# Minibinder variants against a zinc protease

The target is a zinc protease, possibly a single domain of the full protein. The binding site combines hydrophobic loop residues with the face of a helix, bordered by polar and charged side chains.

Target sequence: MNTVVSLRAKLQGKDFVEKNPTTVTINTRRKLTSGEIALAKTMFKEAIDYTKVEIIRGGLFSIPTMSKNAMTPFGSIHLPNEDYDNIKDFSQDRKATNKMWFIHEMAHVWQYQLGLNTALRGLEIGARGGYSDAKAYDYDLAHDDQGKQFNQFNFEQQAELISHYYDAYYLSVQGHNYPVLHNKNVMQKTALKNVLSEFLVNPSDKKLLSQNYGSIYYNHKPKRD

Starting binder, 63 residues in two helices: MTEEEKALKRLKWLRNLLDKLDKGLENSPFESEEIREEMKRFRGSTLEAMDLINEAREKRKKQ

Computed backbone of the complex, before any changes:
Amino acid sequence: MNTVVSLRAKLQGKDFVEKNPTTVTINTRRKLTSGEIALAKTMFKEAIDYTKVEIIRGGLFSIPTMSKNAMTPFGSIHLPNEDYDNIKDFSQDRKATNKMWFIHEMAHVWQYQLGLNTALRGLEIGARGGYSDAKAYDYDLAHDDQGKQFNQFNFEQQAELISHYYDAYYLSVQGHNYPVLHNKNVMQKTALKNVLSEFLVNPSDKKLLSQNYGSIYYNHKPKRD
Amino acid sequence: MTEEEKALKRLKWLRNLLDKLDKGLENSPFESEEIREEMKRFRGSTLEAMDLINEAREKRKKQ
């Protein structure tokens, strides 16, 4: 699975996006809908103050050379322009992968609100090349990561584990736009429940936060040549 | 180039970009206190990441 990666919008003129004060700024950022809050509460319960979360059009600082995917470095979700414009409510979106994407980004909101420096963690992984070849996101609960405590996964792996649990337990294969991943998550649903057992009981527990400061998954090395 | 050298090059590029954006904000009529605070946090995190990479390099030099 290719991963959710942050995207930046094109810079304008002065190396910064100019904000027109007479323009309706609501068109460039929004609060979570009631449906989105309900969706996120399936995983995060009351561990997130949902009133503090915004979905923001464009990449962080509108920097065009950074990334083409979502970024959540400071407790709000920065979406690529096209995704912001097309997805008005993740809970009503027809694509299972968009709901999984939302849960993944809300996991970064959860990490941030509990005190994790998500921007630093992303920079540490990015500096190590972890966003190439899905290294930052991959895990193997059956072998390499068997018995690993949840807080020993890096912060991206934590978000993936939560998102994959949501997929396995709350989404169905019918109408799922990524059935290969869905079937994998269903097959590992007991392992997901076990590694997330403390999170599922009390997602407000700060001990859950990643203690892994940038290690990336490398035990399934890419084929050389 | 070593992986640490590649990492530092990427982070130095990002630091320089954030410095340019910060200067643009100082001279801008924009009322963007939230953006300035986000930039300050991100620049701080960039510097911390560079420090962590340099620490790893120092440890390897002693091997």
């Amino acid at each position: 699975m290719n991963t959710v990666v942050s995207l930046r919008a094109k810079l304008q003129g002065k190396d910064f996006v100019e904000k027109n004060p007479t323009t309706v700024t609501i068109n460039t950022r929004r609060k979570l809908t009631s449906g989105e809050i309900a969706l996120a509460k399936t995983m995060f319960k009351e561990a997130i103050d949902y009133t503090k979360v915004e979905i923001i059009r464009g990449g962080l600082f509108s920097i065009p050379t950074m990334s083409k995917n979502a970024m959540t470095p400071f407790g709000s979700i920065h979406l690529p322009n096209e995704d912001y414009d097309n997805i008005k409510d993740f809970s009503q979106d027809r694509k299972a992968t968009n709901k999984m994407w939302f849960i993944h980004e809300m996991a970064h909101v959860w990490q941030y609100q509990l005190g994790l420096n998500t921007a630093l963690r992303g920079l540490e992984i990015g500096a190590r090349g972890g966003y190439s070849d899905a290294k930052a996101y991959d895990y193997d609960l059956a072998h390499d990561d068997q018995g690993k405590q949840f807080n020993q996964f890096n912060f991206e792996q934590q978000a993936e584990l939560i998102s994959h649990y949501y997929d396995a337990y709350y989404l169905s294969v019918q109408g799922h736009n990524y059935p290969v991943l869905h079937n994998k998550n269903v097959m590992q649903k007991t392992a997901l429940k076990n590694v997330l057992s403390e999170f599922l009981v009390n997602p407000s527990d700060k001990k859950l936060l990643s203690q892994n400061y940038g290690s990336i998954y490398y035990n399934h090395k890419p084929k050389r040549d | 180039m070593t992986e640490e050298e590649k990492a530092l090059k990427r982070l130095k590029w990002l630091r320089n970009l954030l410095d340019k954006l910060d200067k643009g904000l100082e001279n801008s009529p924009f009322e963007s206190e939230e953006i300035r605070e986000e930039m300050k946090r991100f620049r701080g995190s960039t510097l911390e990441a560079m420090d962590l990479i340099n620490e790893a390099r120092e440890k390897r030099k002693k091997q």

At the start, the binder's first helix lies against target Ile63, Met66 and Ala127, among others, while its second runs from target Arg29 across Phe61 and Phe74 to Leu120. All structures and binding effects here are computed and would need confirming by experiment.

## Valine in place of Ile35

The predicted call for valine at position 35 is reduced binding. Ile35, on the second helix, only grazes target Phe61, yet removing one carbon leaves the binder without a reliable pose. So light a contact does not explain the loss.

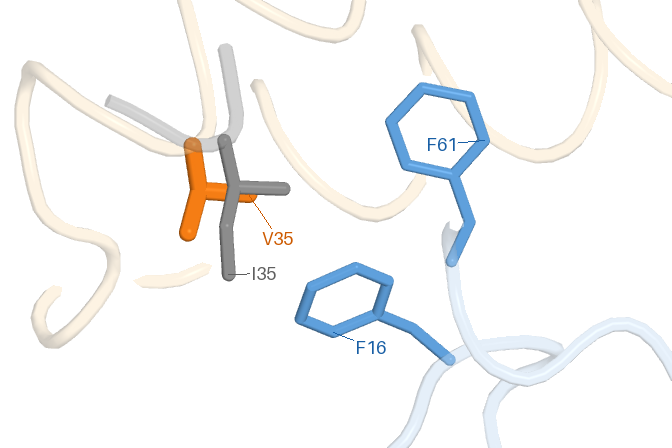
Valine (orange) in place of Ile35 (gray), overlaid on the earlier pose, with target Phe16 and Phe61 in blue. Here and below, any dashes link polar atoms that lie close in one sampled model; the text counts only contacts that most of the models share.

## Leucine in place of Glu48

With leucine at position 48, the binder is expected to bind worse. Glu48 rests against target Leu120, which would seem a natural partner for another leucine. The variant cannot be placed with confidence, however, so the cause stays open.

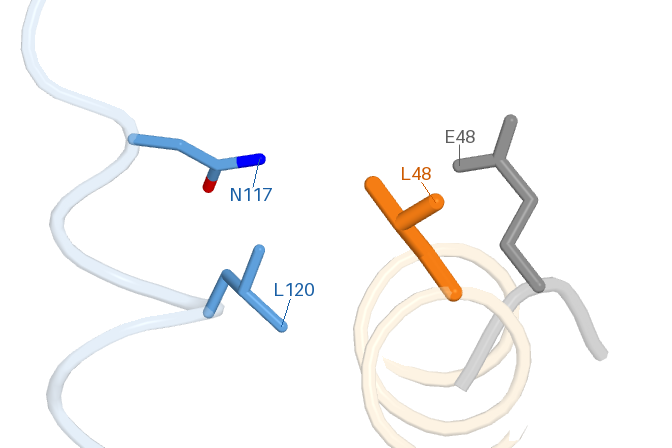
Leucine in place of Glu48, with target Asn117 and Leu120.

## Tryptophan in place of Ala7

What tryptophan at position 7 does, in the prediction, is reduce binding. Ala7 sits on the first helix against target Ala127, and the variant has no dependable pose. A spot that fits a methyl group may lack room for an indole ring.

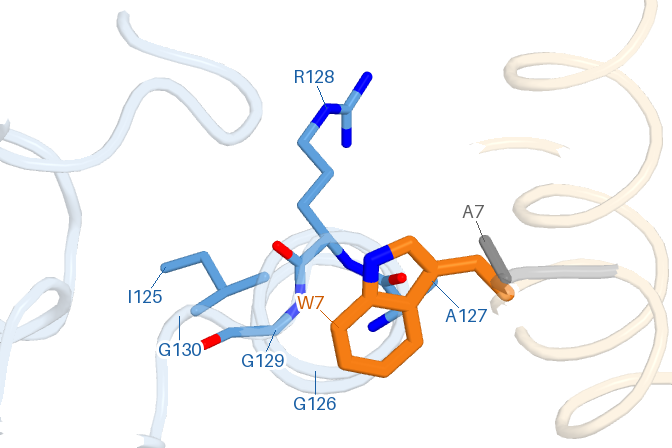
Tryptophan in place of Ala7, overlaid on the earlier pose near target Gly126, Ala127 and Arg128.

## Tyrosine in place of Glu38

As modelled, tyrosine at position 38 appears to compromise binding. Glu38 lies against target Phe61 and Phe74, but offering them another aromatic ring leaves the binder's placement uncertain. Either the added bulk or the lost charge could be responsible.

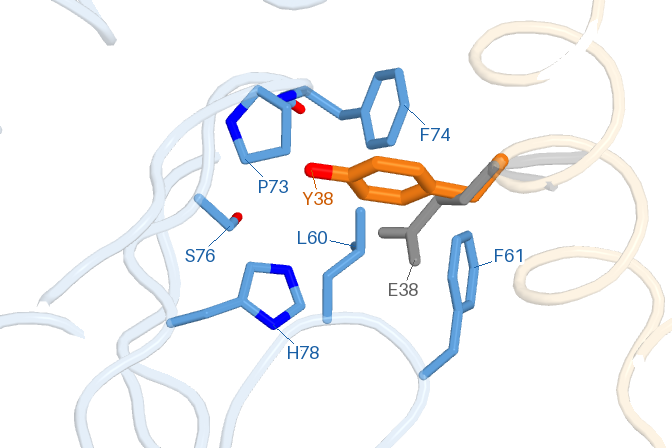
Tyrosine in place of Glu38, overlaid on the earlier pose near target Phe61, Phe74 and His78.

## Tyrosine in place of Ala49

For tyrosine at position 49, the prediction is much stronger binding. Ala49, on the second helix, scarcely reaches target Leu120, Leu123 and Glu124. Tyrosine packs against all three and hydrogen-bonds to target Arg128, probably filling space that alanine leaves empty.

The binder also moves: Arg10 meets target Arg128 despite their like charges, and Trp13 reaches target Gly126. Target Ala127 loses its packing with binder Ala7 and Leu11 and its backbone hydrogen bond with binder Arg10. This becomes the best design so far, and Tyr49 is carried forward.

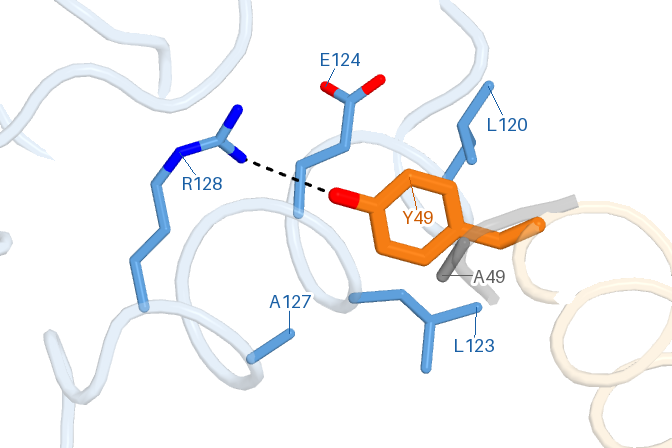
Tyrosine in place of Ala49, with target Leu120, Leu123, Glu124 and Arg128.

## Isoleucine in place of Arg41

With isoleucine at position 41, the binder is predicted to bind worse than the best design so far. Both side chains touch target Phe74, but only arginine hydrogen-bonds to target Tyr112. The binder shifts, and its Phe42 loses target Phe61 and Pro73, suggesting that arginine helps seat the neighbouring ring.

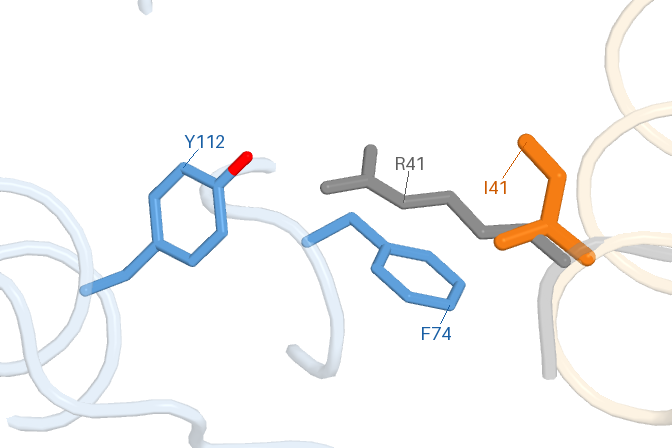
Isoleucine in place of Arg41, with target Phe74 and Tyr112.

## Tyrosine in place of Met39

The computed effect of tyrosine at position 39 is to weaken binding. Methionine lies against target Phe61, whereas tyrosine meets target Ile63 in an altered pose. Binder Trp13 gains a hydrogen bond to the backbone of target Gly126, which apparently fails to make up for the flexible methionine's fit.

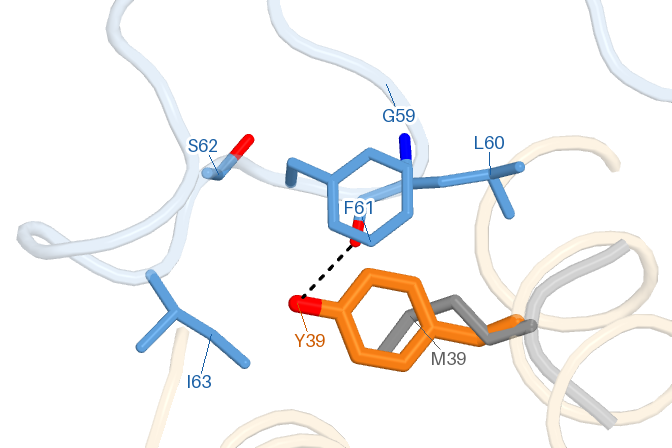
Tyrosine in place of Met39, with target Phe61 and Ile63.

## Leucine in place of Glu38

In the prediction, leucine at position 38 appears to compromise binding severely. In the best design so far, Glu38 touches target Phe74 and hydrogen-bonds to target His78. Leucine cannot make that bond and yields no trustworthy pose. Since tyrosine also fares worse here, the carboxylate probably matters.

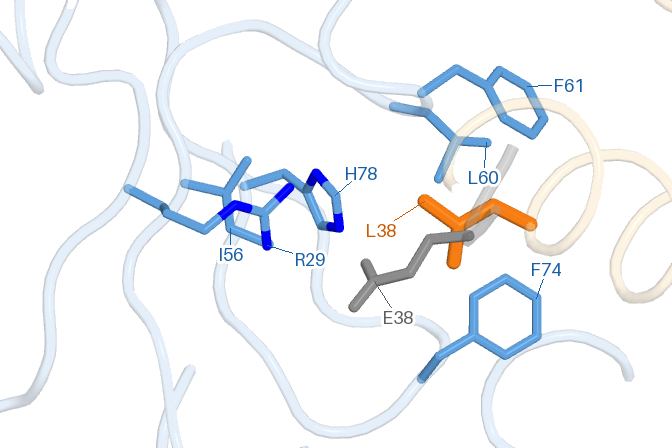
Leucine in place of Glu38, with target Arg29, Phe74 and His78.

## Glutamate in place of Phe30

The predicted call for glutamate at position 30 is greatly reduced binding. Neither residue makes lasting contact with the target from this binder loop, but the pose changes and Ile35 loses target Ile56. Direct contacts do not explain the drop; phenylalanine may support the binder's own fold.

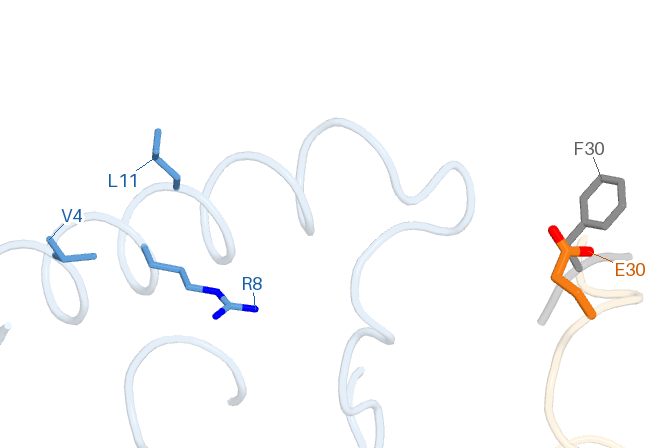
Glutamate in place of Phe30, with target Val4, Arg8 and Leu11.

## Leucine in place of Arg10

With leucine at position 10, the binder is expected to hold the target less well. Leucine keeps the packing against target Ala127 and Arg128 and removes a close pairing of positive charges. The repositioned binder even adds a contact between Leu21 and target Ile63. These apparent benefits leave the outcome unexplained.

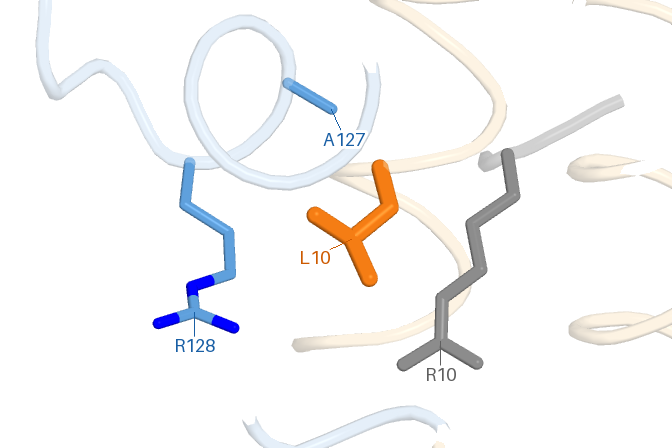
Leucine in place of Arg10, with target Ala127 and Arg128.

## Serine in place of Ile35

What serine at position 35 does is boost predicted binding. It trades isoleucine's packing against target Ile56 for a hydrogen bond to target Arg29. Binder Glu38 gains a salt bridge to that arginine and gives up its bond to target His78, while Leu14 loses its packing against target Ala127.

Valine fares worse here, although in the starting design, so the gain probably reflects the hydroxyl and the new polar pairings more than smaller size. The best design so far now carries Ser35 and Tyr49.

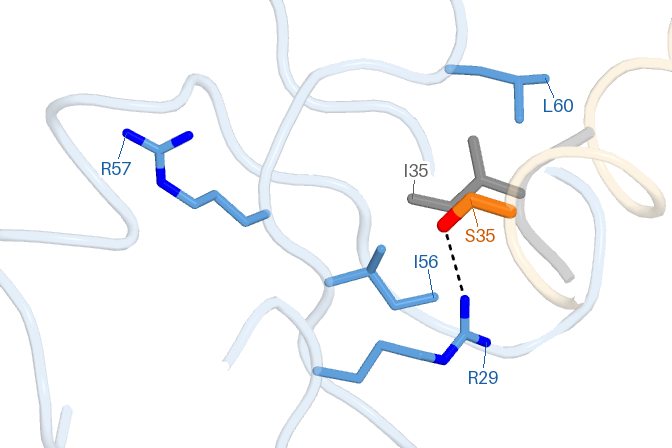
Serine in place of Ile35, with target Arg29 and Ile56.

## Valine in place of Phe42

As computed, valine at position 42 appears to weaken binding sharply. Phe42 occupies the middle of the site, among target Leu60, Phe61, Met71, Pro73, Phe74, Ala119 and Leu123. Valine is probably too small to span this hydrophobic pocket, and no reliable pose emerges.

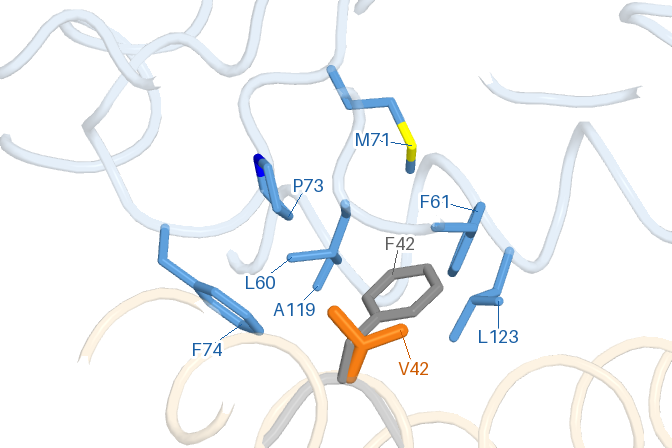
Valine in place of Phe42, overlaid on the earlier pose among target Leu60, Phe61, Phe74 and Leu123.

## Isoleucine in place of Leu14

For isoleucine at position 14, the prediction is much weaker binding. Leu14 only brushes target Leu123 and Ala127, yet its isomer leaves the complex poorly defined. The contacts offer little explanation, though branching next to the backbone may disturb the first helix or its packing.

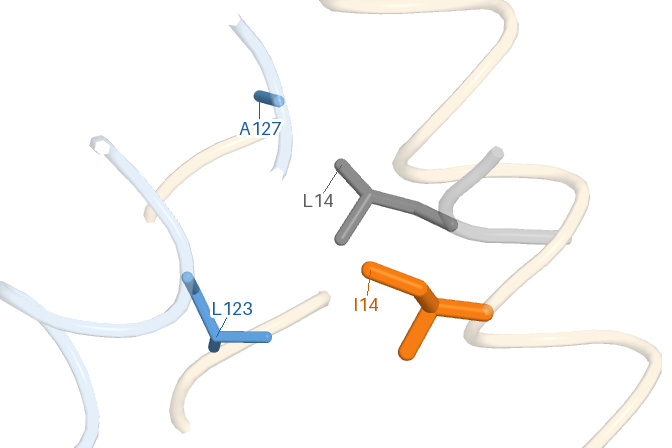
Isoleucine in place of Leu14, with target Leu123 and Ala127.

## Phenylalanine in place of Leu17

With phenylalanine at position 17, the modelled binder binds worse. Leucine touches target Met66, and the ring also reaches target Leu60 and Leu123. Binder Trp13 gains a hydrogen bond to the backbone of target Gly126, and binder Leu14 settles against target Leu123 and Ala127. The added contacts do not account for the result and may conceal crowding.

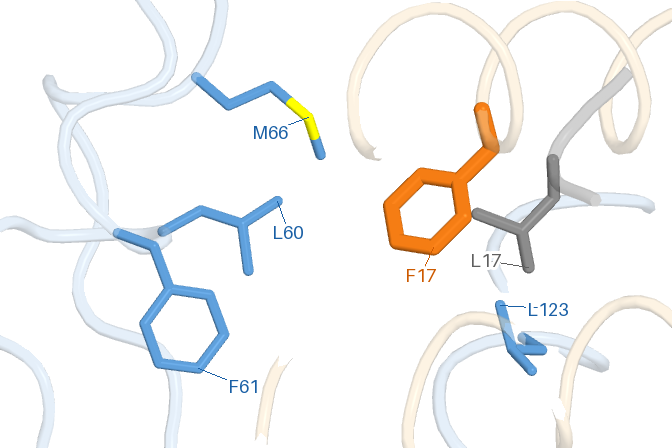
Phenylalanine in place of Leu17, with target Leu60, Met66 and Leu123.

## Valine in place of Trp13

The effect of valine at position 13 is to lower predicted binding. Tryptophan covers target Gly126 and Ala127, while valine reaches only the alanine. The binder shifts, bringing Leu14 onto target Ala127. A broad, flat ring likely suits the exposed backbone around the glycine better.

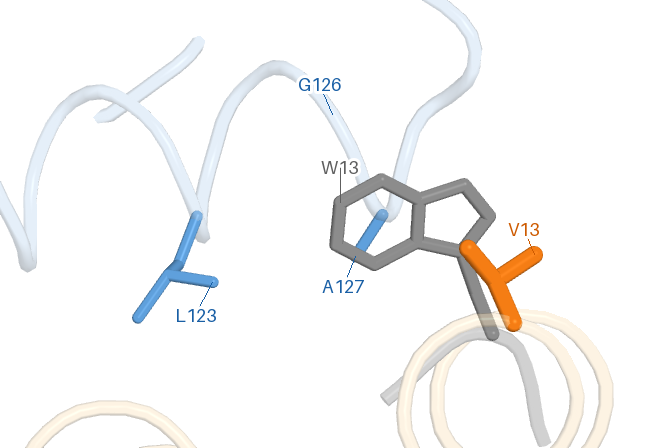
Valine in place of Trp13, with target Gly126 and Ala127.

## Asparagine in place of Tyr49

As modelled, asparagine at position 49 appears to compromise binding badly. Tyr49 lies across target Leu120, Leu123 and Glu124, and the variant cannot be reliably positioned. Both alanine and asparagine fall far short here, which points to the ring's reach and packing surface.

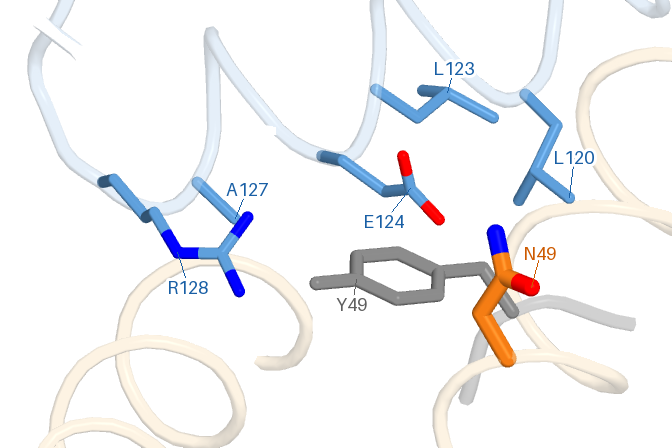
Asparagine in place of Tyr49, overlaid on the earlier pose near target Leu120, Leu123 and Glu124.

## Histidine in place of Glu34

The predicted call for histidine at position 34 is reduced binding. Like glutamate, it rests against target Arg29, but the binder moves and loses both the Ser35 hydrogen bond and the Glu38 salt bridge to that arginine. Glutamate's negative charge may help hold this cluster together.

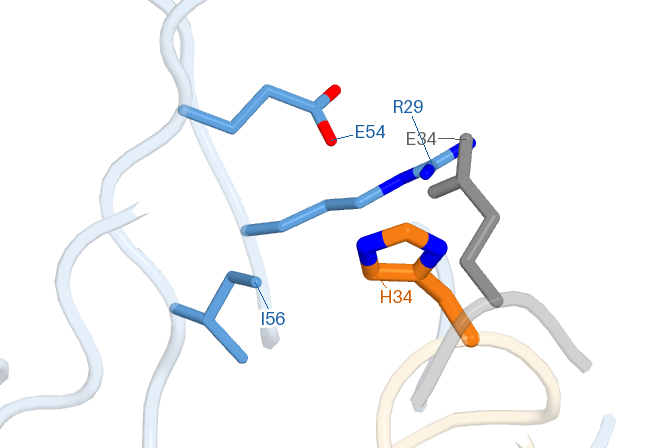
Histidine in place of Glu34, with target Arg29, Glu54 and Ile56.

## The final design and what the target wants

The best design overall has serine in place of Ile35 and tyrosine in place of Ala49. It is predicted to bind far better than the start, with a confidently modelled interface.

Final sequence: MTEEEKALKRLKWLRNLLDKLDKGLENSPFESEESREEMKRFRGSTLEYMDLINEAREKRKKQ

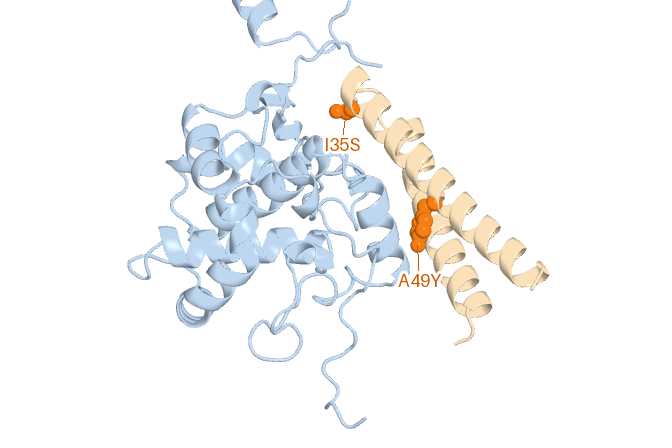
The whole final complex, with the target pale blue, the binder pale orange, and binder Ser35 and Tyr49 as orange spheres.

The predictions favor two aromatic anchors on the binder's second helix: Phe42 in the central hydrophobic pocket, and Tyr49 across target Leu120, Leu123 and Glu124. Earlier along that helix they favor polar side chains, with acidic Glu34 and Glu38 and the hydroxyl of Ser35 gathered around target Arg29, and Arg41 bonding to target Tyr112.

On the first helix, the preference is for the broad ring of Trp13 over target Gly126 and Ala127, Arg10 beside target Arg128, and the medium-sized Leu17 against target Met66. Binder Leu21 touches target Phe61 but is untested.

The predictions argue against shrinking the binder's aromatic anchors, replacing its charged interface residues with the neutral ones tried, or putting bulky rings at positions 7, 17 and 39. They also favor keeping binder Leu14 and Phe30, where changes are costly despite little direct contact with the target.